Scientist: The target is a type II toxin-antitoxin system RelE/ParE family toxin from Lentilactobacillus.

Target sequence: MTYTLNLFDDARDDIRLMAAYLDDKFDRSISDKVLSELFDQLENLRSFTKVGKPIETLGTNTGLTGFYYLRTPKNTILYDVNDAESVINILRIFDNRQDVVIRMMKYLINYKPK

Starting minibinder: GKISEKRVYRVAKDFFFAHLDSGIIDDDFFKLMRLTKKLINKAKDNPDGKATEKEMREHVRDVKKLLKKSKFTKDQKRKIKAILKKYFG

In silico complex, binder last:
């Protein structure tokens, strides 16, 4: 049994912005392939839910537990795992060209569970 | 005409964005993506870098079979069929 991915609104916006940027700056075939690589990583995460590192490895004390980040060549995926419902919540998908650690910690510090 | 590996990556992108608004990505979507990756690999493995017409027809058949047993919404099915027509005629 594999997990369902629940893409948060912020993660969906991250993908839309990334796709718009790639379409604007690169040849269409390059941007299509880059996005396909992200999709492959999302599929892999369904089978290996703990492949990412716990946020605790970032060396800061957020007081939050249960969050993971997975660094791929082009992106860092912030997520949590709900084993009881077999769901992976994808909170953000950061572009590795940004300062991902700072952006991720700012997001988590302001995080409000729904 | 035959479809290139590069163009099948575009098919995969279009399928993904047809589903993005729901935010829920489950087994049916990943089955669709796996079928599309299978076609990418077939195109990649052919000497000219393109999927044959037979491989394209089999892909369309397999996607339509998936749609019949899937939980895709009516709107999602409509979008997927439109993408099939756009790229596979």

Colleague: All structures and effects on binding here are computed predictions, not laboratory measurements.

Scientist: Is changing the binder's Asp26 to Glu likely to harm binding?

Colleague: No, it is likely neutral, so the starting design stays. This loop residue only grazes target Thr4 and Arg46, and the longer Glu, with the same charge, grazes just Thr4.

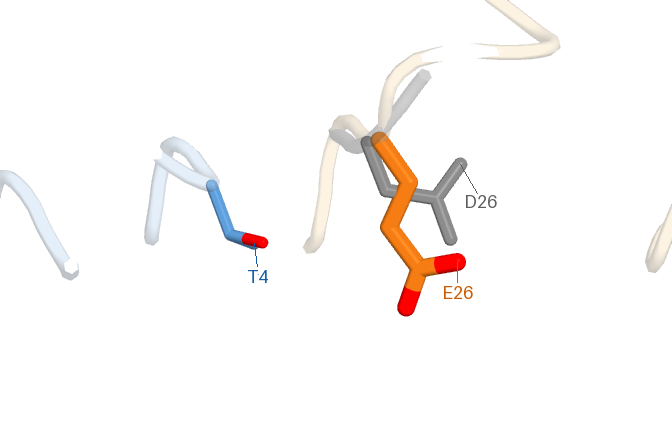
Binder Asp26 to Glu beside target Thr4, with the old side chain gray, the new one orange and the target blue. These views use one predicted model apiece and draw its polar contacts as dashes; the description keeps to bonds found in a majority of the models.

Scientist: Are Tyr9 to Glu and Gly23 to Trp together expected to increase affinity?

Colleague: No, a large decrease is expected. Binder Tyr9, in helix 1, lies against target Asp32, Lys33 and Ser36, while Gly23, in the binder's loop, hydrogen-bonds backbone to backbone with target Leu7. The mutant cannot be placed reliably, so repulsion from Asp32 and crowding by Trp are only possibilities.

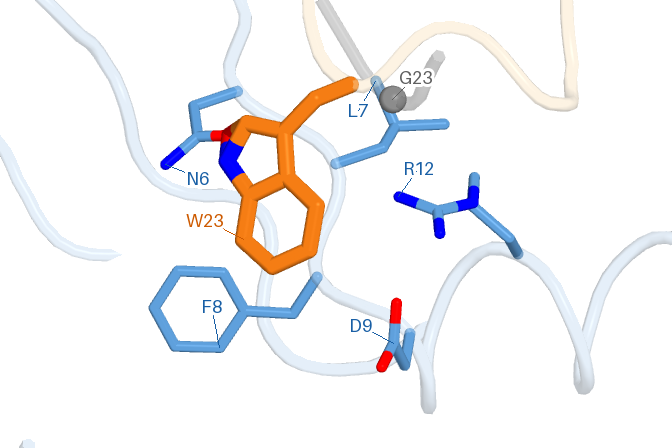
Binder Gly23 to Trp, with target Asn6, Leu7, Phe8 and Arg12.

Scientist: Would dropping the mutant with Asp21 to Tyr and Gly23 to Asp mean missing a better binder?

Colleague: No, drop it; predicted binding declines. Binder position 21, in helix 1, trades its salt bridge with target Arg16 for a hydrogen bond, and position 23 loses its backbone bond to target Leu7. Either could be responsible.

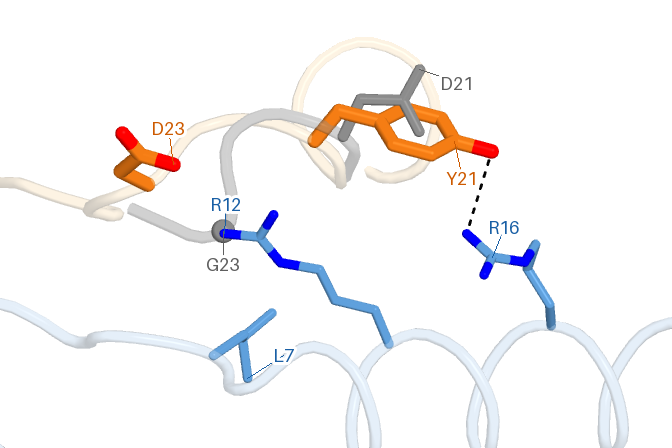
Binder Asp21 to Tyr and Gly23 to Asp, with target Leu7, Arg12 and Arg16.

Scientist: Is Tyr9 to Phe with Leu20 to Asp a downgrade from the best design so far?

Colleague: Yes, a predicted downgrade. Binder Phe9 touches only target Asp32. In helix 1, Asp20 gives up Leu's packing against target Arg12, Ile15 and Arg16, and neighbouring Asp21 loses its salt bridge. A charge probably suits that spot poorly, though the edits aren't separated.

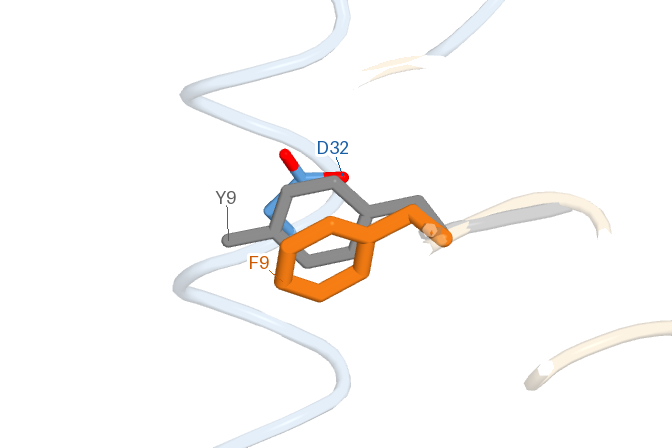
Binder Tyr9 to Phe beside target Asp32, with the old binder overlaid on the new pose.

Scientist: Are Phe17 to Met and Ile80 to Val likely to be harmful?

Colleague: No, they are likely very beneficial, and both carry forward. In helix 1, binder Phe17 meets target Ile15 and Ala19, whereas Met meets Arg16 and Ala19. Binder Ile25 and Phe29 also gain contact with target Phe39. Flexible Met may let the interface settle, but Val80, in helix 4, could contribute even without a lasting target contact.

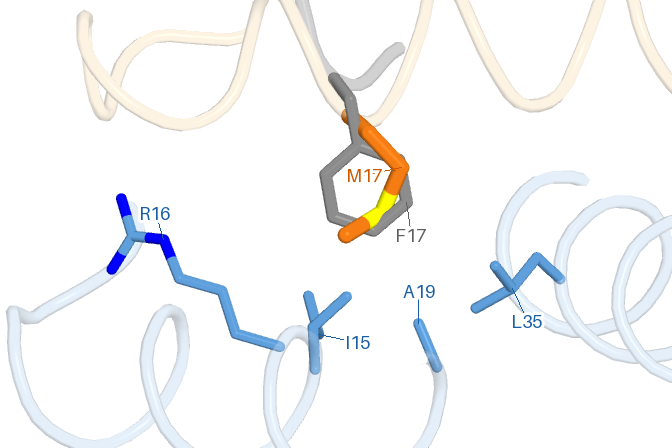
Binder Phe17 to Met, with target Ile15, Arg16, Ala19 and Leu35.

Scientist: Should we expect higher affinity from Phe16 to Ile?

Colleague: No, little change is expected, so Phe stays. This helix 1 position keeps target Phe39 and exchanges target Ile15 for Leu35, suggesting that another sizeable hydrophobic side chain can serve.

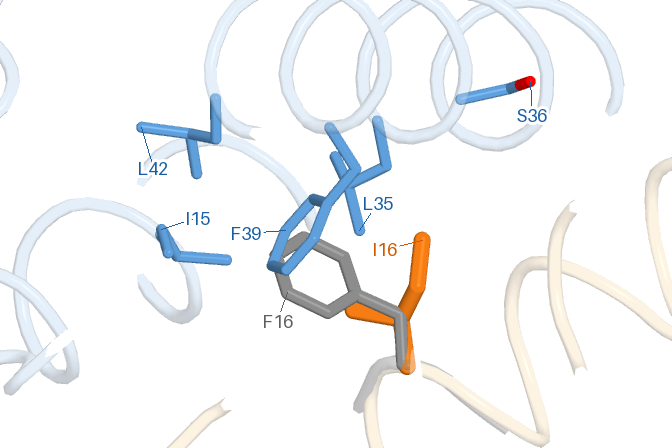
Binder Phe16 to Ile, with target Ile15, Leu35 and Phe39.

Scientist: If I drop Ile25 to Leu, do I miss a better binder?

Colleague: No, modelled binding declines. This loop residue keeps its backbone bond to target Leu5 and its contacts with Leu5 and Leu7, but loses target Phe39. Leu branches differently, which may alter its reach, though that loss alone need not explain the decline.

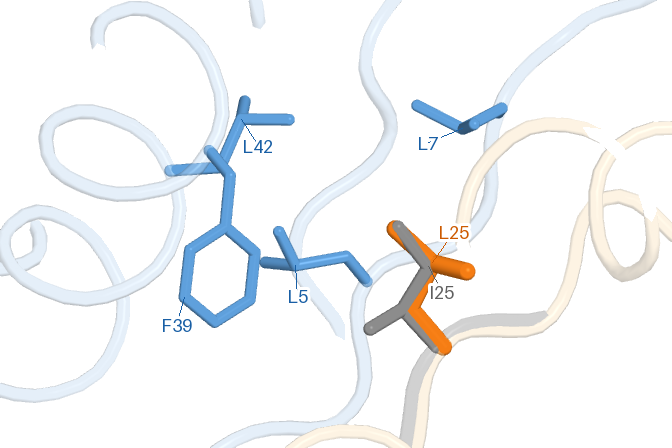
Binder Ile25 to Leu, with target Leu5, Leu7, Phe39 and Leu42.

Scientist: Does Leu20 to Phe count as a downgrade?

Colleague: Yes, a large one in the predictions. Leu here touches target Ile15, and Phe adds Arg12 and Arg16. However, binder Met17 loses target Ala19, and binder Ile25 loses its packing with target Leu5 and Phe39. The ring seems to fit at its neighbours' expense.

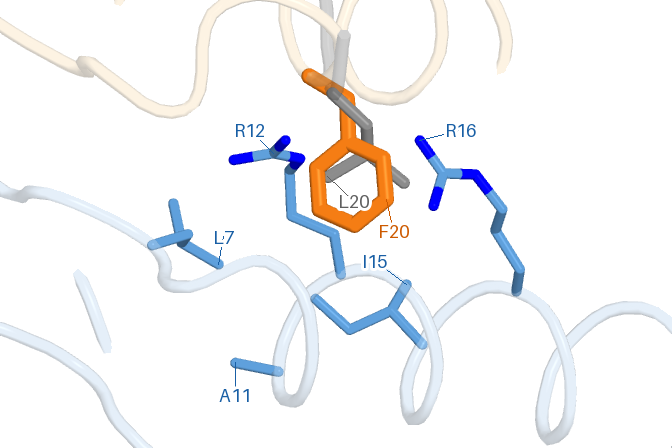
Binder Leu20 to Phe, with target Arg12, Ile15 and Arg16.

Scientist: Is Leu66 to His likely to hurt binding?

Colleague: No, it likely helps, and it joins the best design so far. Neither residue, in binder helix 3, holds a contact with the target, so the interface doesn't explain the gain.

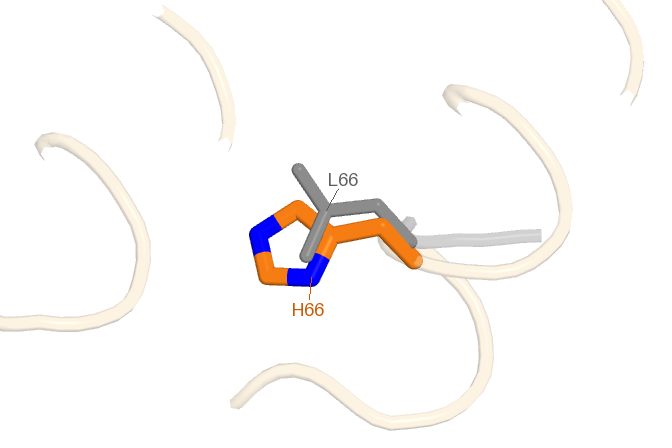
Binder Leu66 to His, with no target residue near enough to draw.

Scientist: Is Tyr9 to His with Ile24 to Gln expected to raise affinity?

Colleague: No, a decrease is expected. Binder Tyr9 rests on target Lys33 and Ser36, while the smaller His only brushes Asp32 and Ser36. Binder loop position 24 shifts from target Asn6 to Thr4. Lost packing at either site may matter.

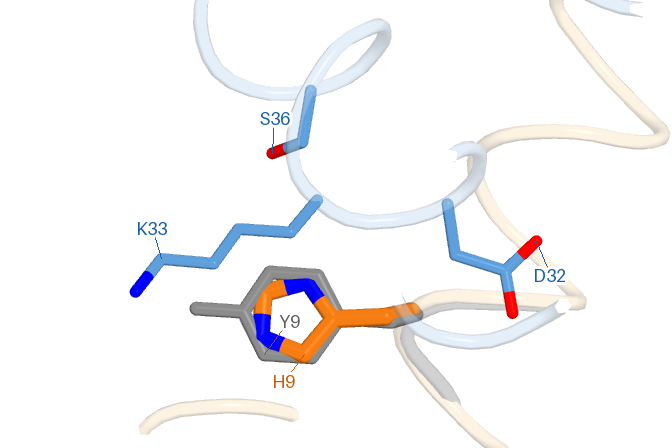
Binder Tyr9 to His, with target Asp32, Lys33 and Ser36.

Scientist: Would leaving out Met17 to Arg cost us a better binder?

Colleague: No, predicted binding falls sharply. Arg forms a salt bridge with target Asp23 but abandons target Arg16 and Ala19, and binder Phe16 loses target Ile15. The charge pair apparently cannot replace a snug nonpolar fit.

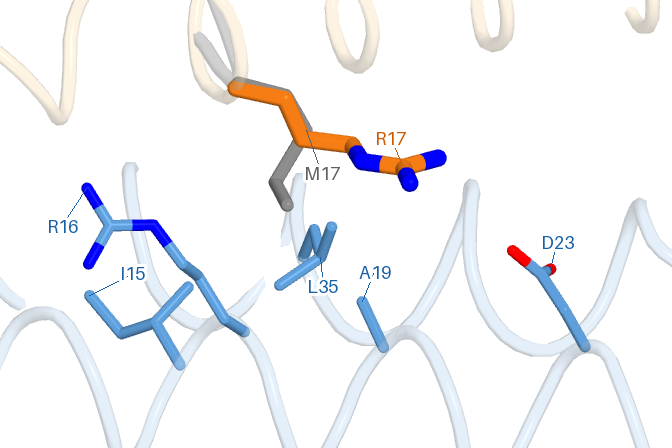
Binder Met17 to Arg, with target Arg16, Ala19 and Asp23.

Scientist: Should Arg10 to His with Phe16 to Asp be considered a downgrade?

Colleague: Yes, as modelled. In helix 1, His10 hydrogen-bonds to target Asp32 where Arg makes a salt bridge, and binder Lys13 loses its own bridge to Asp32. Binder Asp16 loses target Ile15 and puts a charge against target Phe39. Both edits are plausible causes.

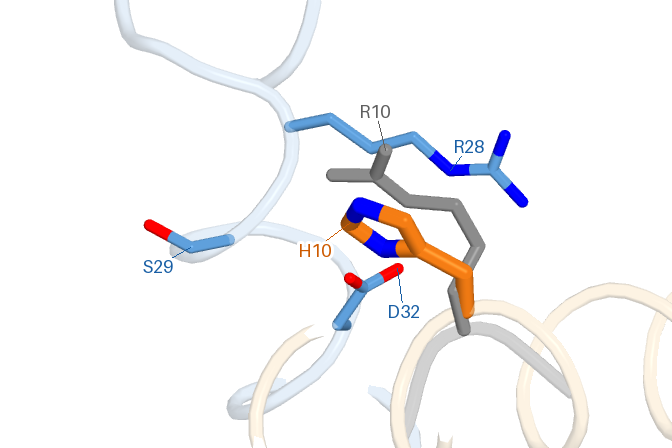
Binder Arg10 to His, with target Arg28, Ser29 and Asp32.

Scientist: Is Phe16 to Gly with Phe30 to Arg likely to be harmful?

Colleague: Yes, likely harmful. Binder Gly16 hardly reaches target Phe39. In helix 2, Arg30 gains a salt bridge to target Glu43 and a hydrogen bond to Ser47, but loses Leu5 and Phe39 and sits near positive Arg46. Together the edits probably remove too much hydrophobic contact.

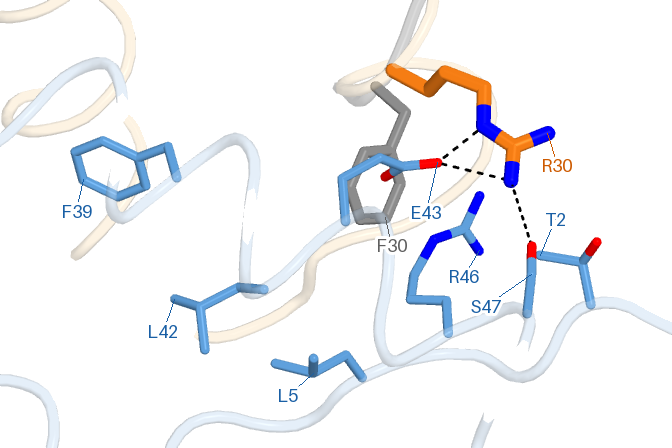
Binder Phe30 to Arg, with target Leu5, Phe39, Glu43, Arg46 and Ser47.

Scientist: Do we expect more affinity from Tyr9 to Phe with Ala82 to Lys?

Colleague: No real change is expected, and neither is kept. Binder Phe9 still meets target Lys33 and Ser36, suggesting that Tyr's hydroxyl is dispensable. Position 82, in binder helix 4, makes no lasting target contact either way.

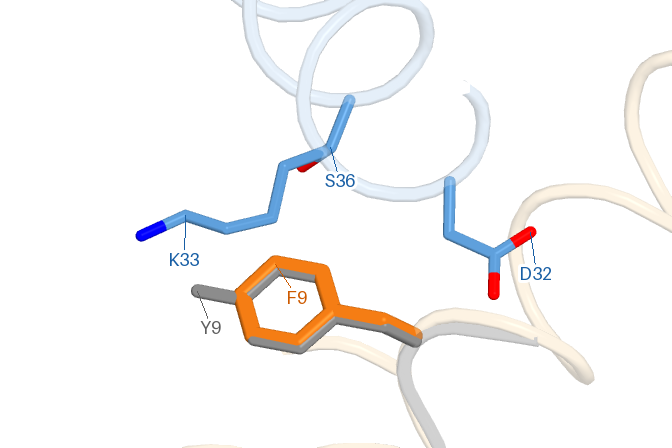
Binder Tyr9 to Phe, with target Asp32, Lys33 and Ser36.

Scientist: Suppose I drop Lys13 to Ser. Would I miss a better binder?

Colleague: Yes, it is predicted to bind better, and it carries forward. Lys, in helix 1, forms salt bridges with target Asp23 and Asp32 but sits near positive Arg28. Ser instead hydrogen-bonds to Asp32, including its backbone. Those bonds and reduced repulsion may outweigh the lost bridges.

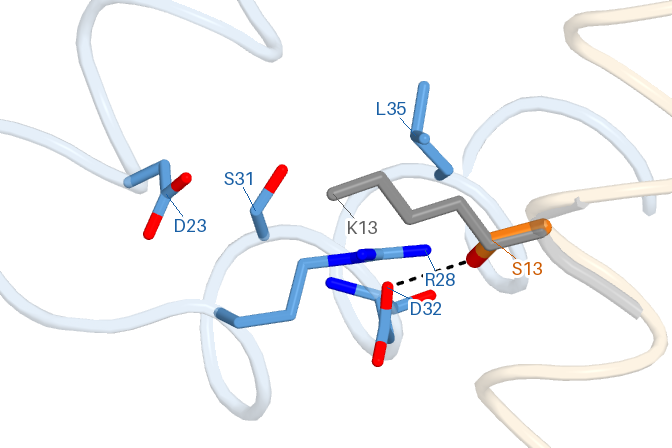
Binder Lys13 to Ser, with target Asp23, Arg28 and Asp32.

Scientist: Is Arg34 to Met with Lys37 to Arg a downgrade?

Colleague: No, it is a predicted lateral move, and neither is adopted. In binder helix 2, Met34 sheds both a salt bridge to target Glu43 and a like-charge approach to Arg46, which may cancel out. Binder Arg37 preserves the bridges to target Asp40 and Glu43.

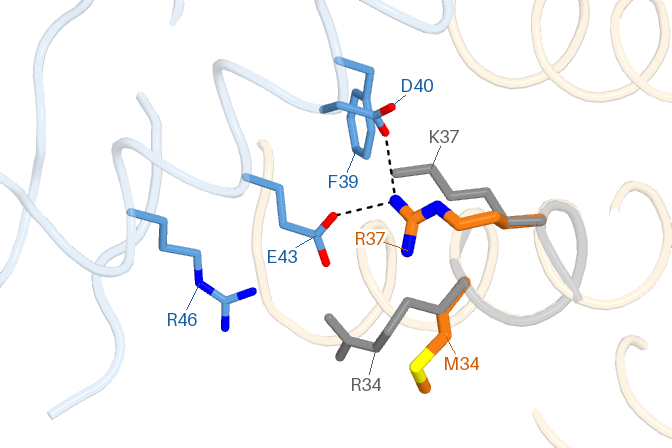
Binder Arg34 to Met and Lys37 to Arg, with target Asp40, Glu43 and Arg46.

Scientist: Are Leu20 to Trp and Ser22 to Asp likely to impair binding?

Colleague: Yes, they likely do. Binder Trp20 keeps a backbone hydrogen bond to target Arg12 but loses Ile15 and Arg16, and binder Asp21 loses its salt bridge. Position 22, ending helix 1, only skims the target either way. Trp may be too bulky, though its effect isn't isolated.

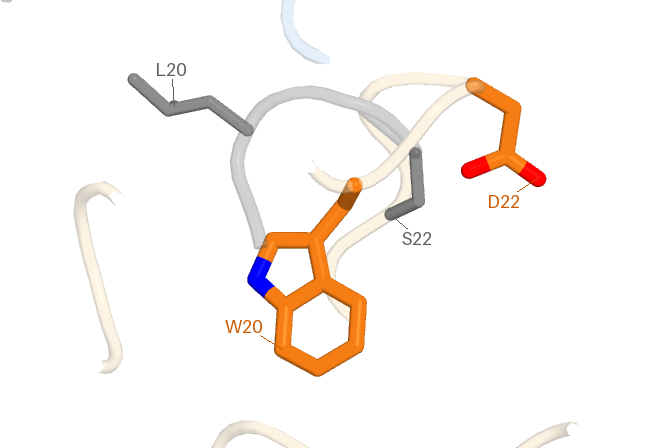
Binder Leu20 to Trp and Ser22 to Asp, with the old binder overlaid on the new pose and no target residue near enough to draw.

Scientist: Is Ile25 to Leu expected to increase affinity now that His66 and Ser13 are in the binder?

Colleague: No, about the same affinity is expected, so Ile stays. Leu again keeps target Leu5 and Leu7 and loses Phe39. The contacts don't explain why it is tolerated this time.

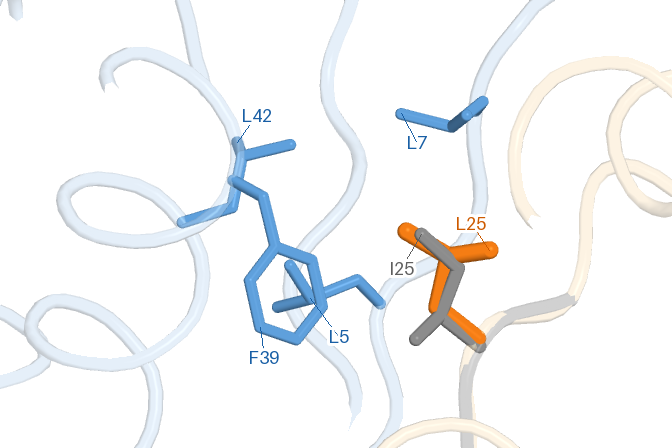
Binder Ile25 to Leu, with target Leu5, Leu7, Phe39 and Leu42.

Scientist: Would skipping Arg10 to Glu mean missing a better binder?

Colleague: No, predicted binding is about the same, and Arg stays. Arg pairs with target Asp32 while lying near positive Arg28; Glu makes a backbone hydrogen bond with Arg28 while lying near negative Asp32. This mixed patch seems to accept either charge.

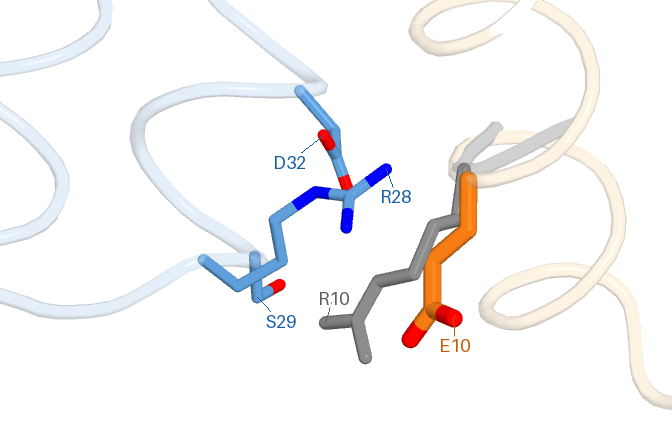
Binder Arg10 to Glu, with target Arg28, Ser29 and Asp32.

Scientist: Which design is best overall?

Colleague: The one carrying Lys13 to Ser, Phe17 to Met, Leu66 to His and Ile80 to Val. It is predicted to bind far better than the start, with a confidently modelled interface.

Final sequence: GKISEKRVYRVASDFFMAHLDSGIIDDDFFKLMRLTKKLINKAKDNPDGKATEKEMREHVRDVKKHLKKSKFTKDQKRKVKAILKKYFG

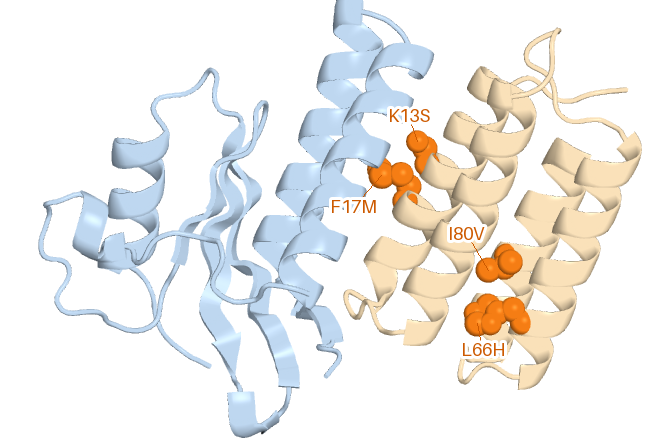
The final complex, with the target pale blue, the binder pale orange and side chains that differ from the start as orange spheres.

Scientist: What does this target want from a binder?

Colleague: The predictions favor a well-fitted hydrophobic centre. On the binder, that means Phe or Ile at 16, Met17, Leu20, Ile25 and Phe30, covering target Leu5, Leu7, Ile15, Ala19, Leu35 and Phe39. They also favor keeping the backbone bonds from binder Gly23 and Ile25 to the target strand at Leu7 and Leu5.

Around that centre, the favored binder has Tyr or Phe at 9, a small polar Ser13 against target Asp32, an acidic residue at 21 facing target Arg16, and a basic one at 37 facing target Asp40 and Glu43. Binder positions 10, 26 and 34 appear more forgiving.

The clearest things to avoid in the binder are Arg at 17 and Phe at 20, which both add contacts yet sharply lower predicted binding. Paired edits also caution, less directly, against Asp or Trp at 20, Asp or Gly at 16, Arg at 30, and replacing Gly23.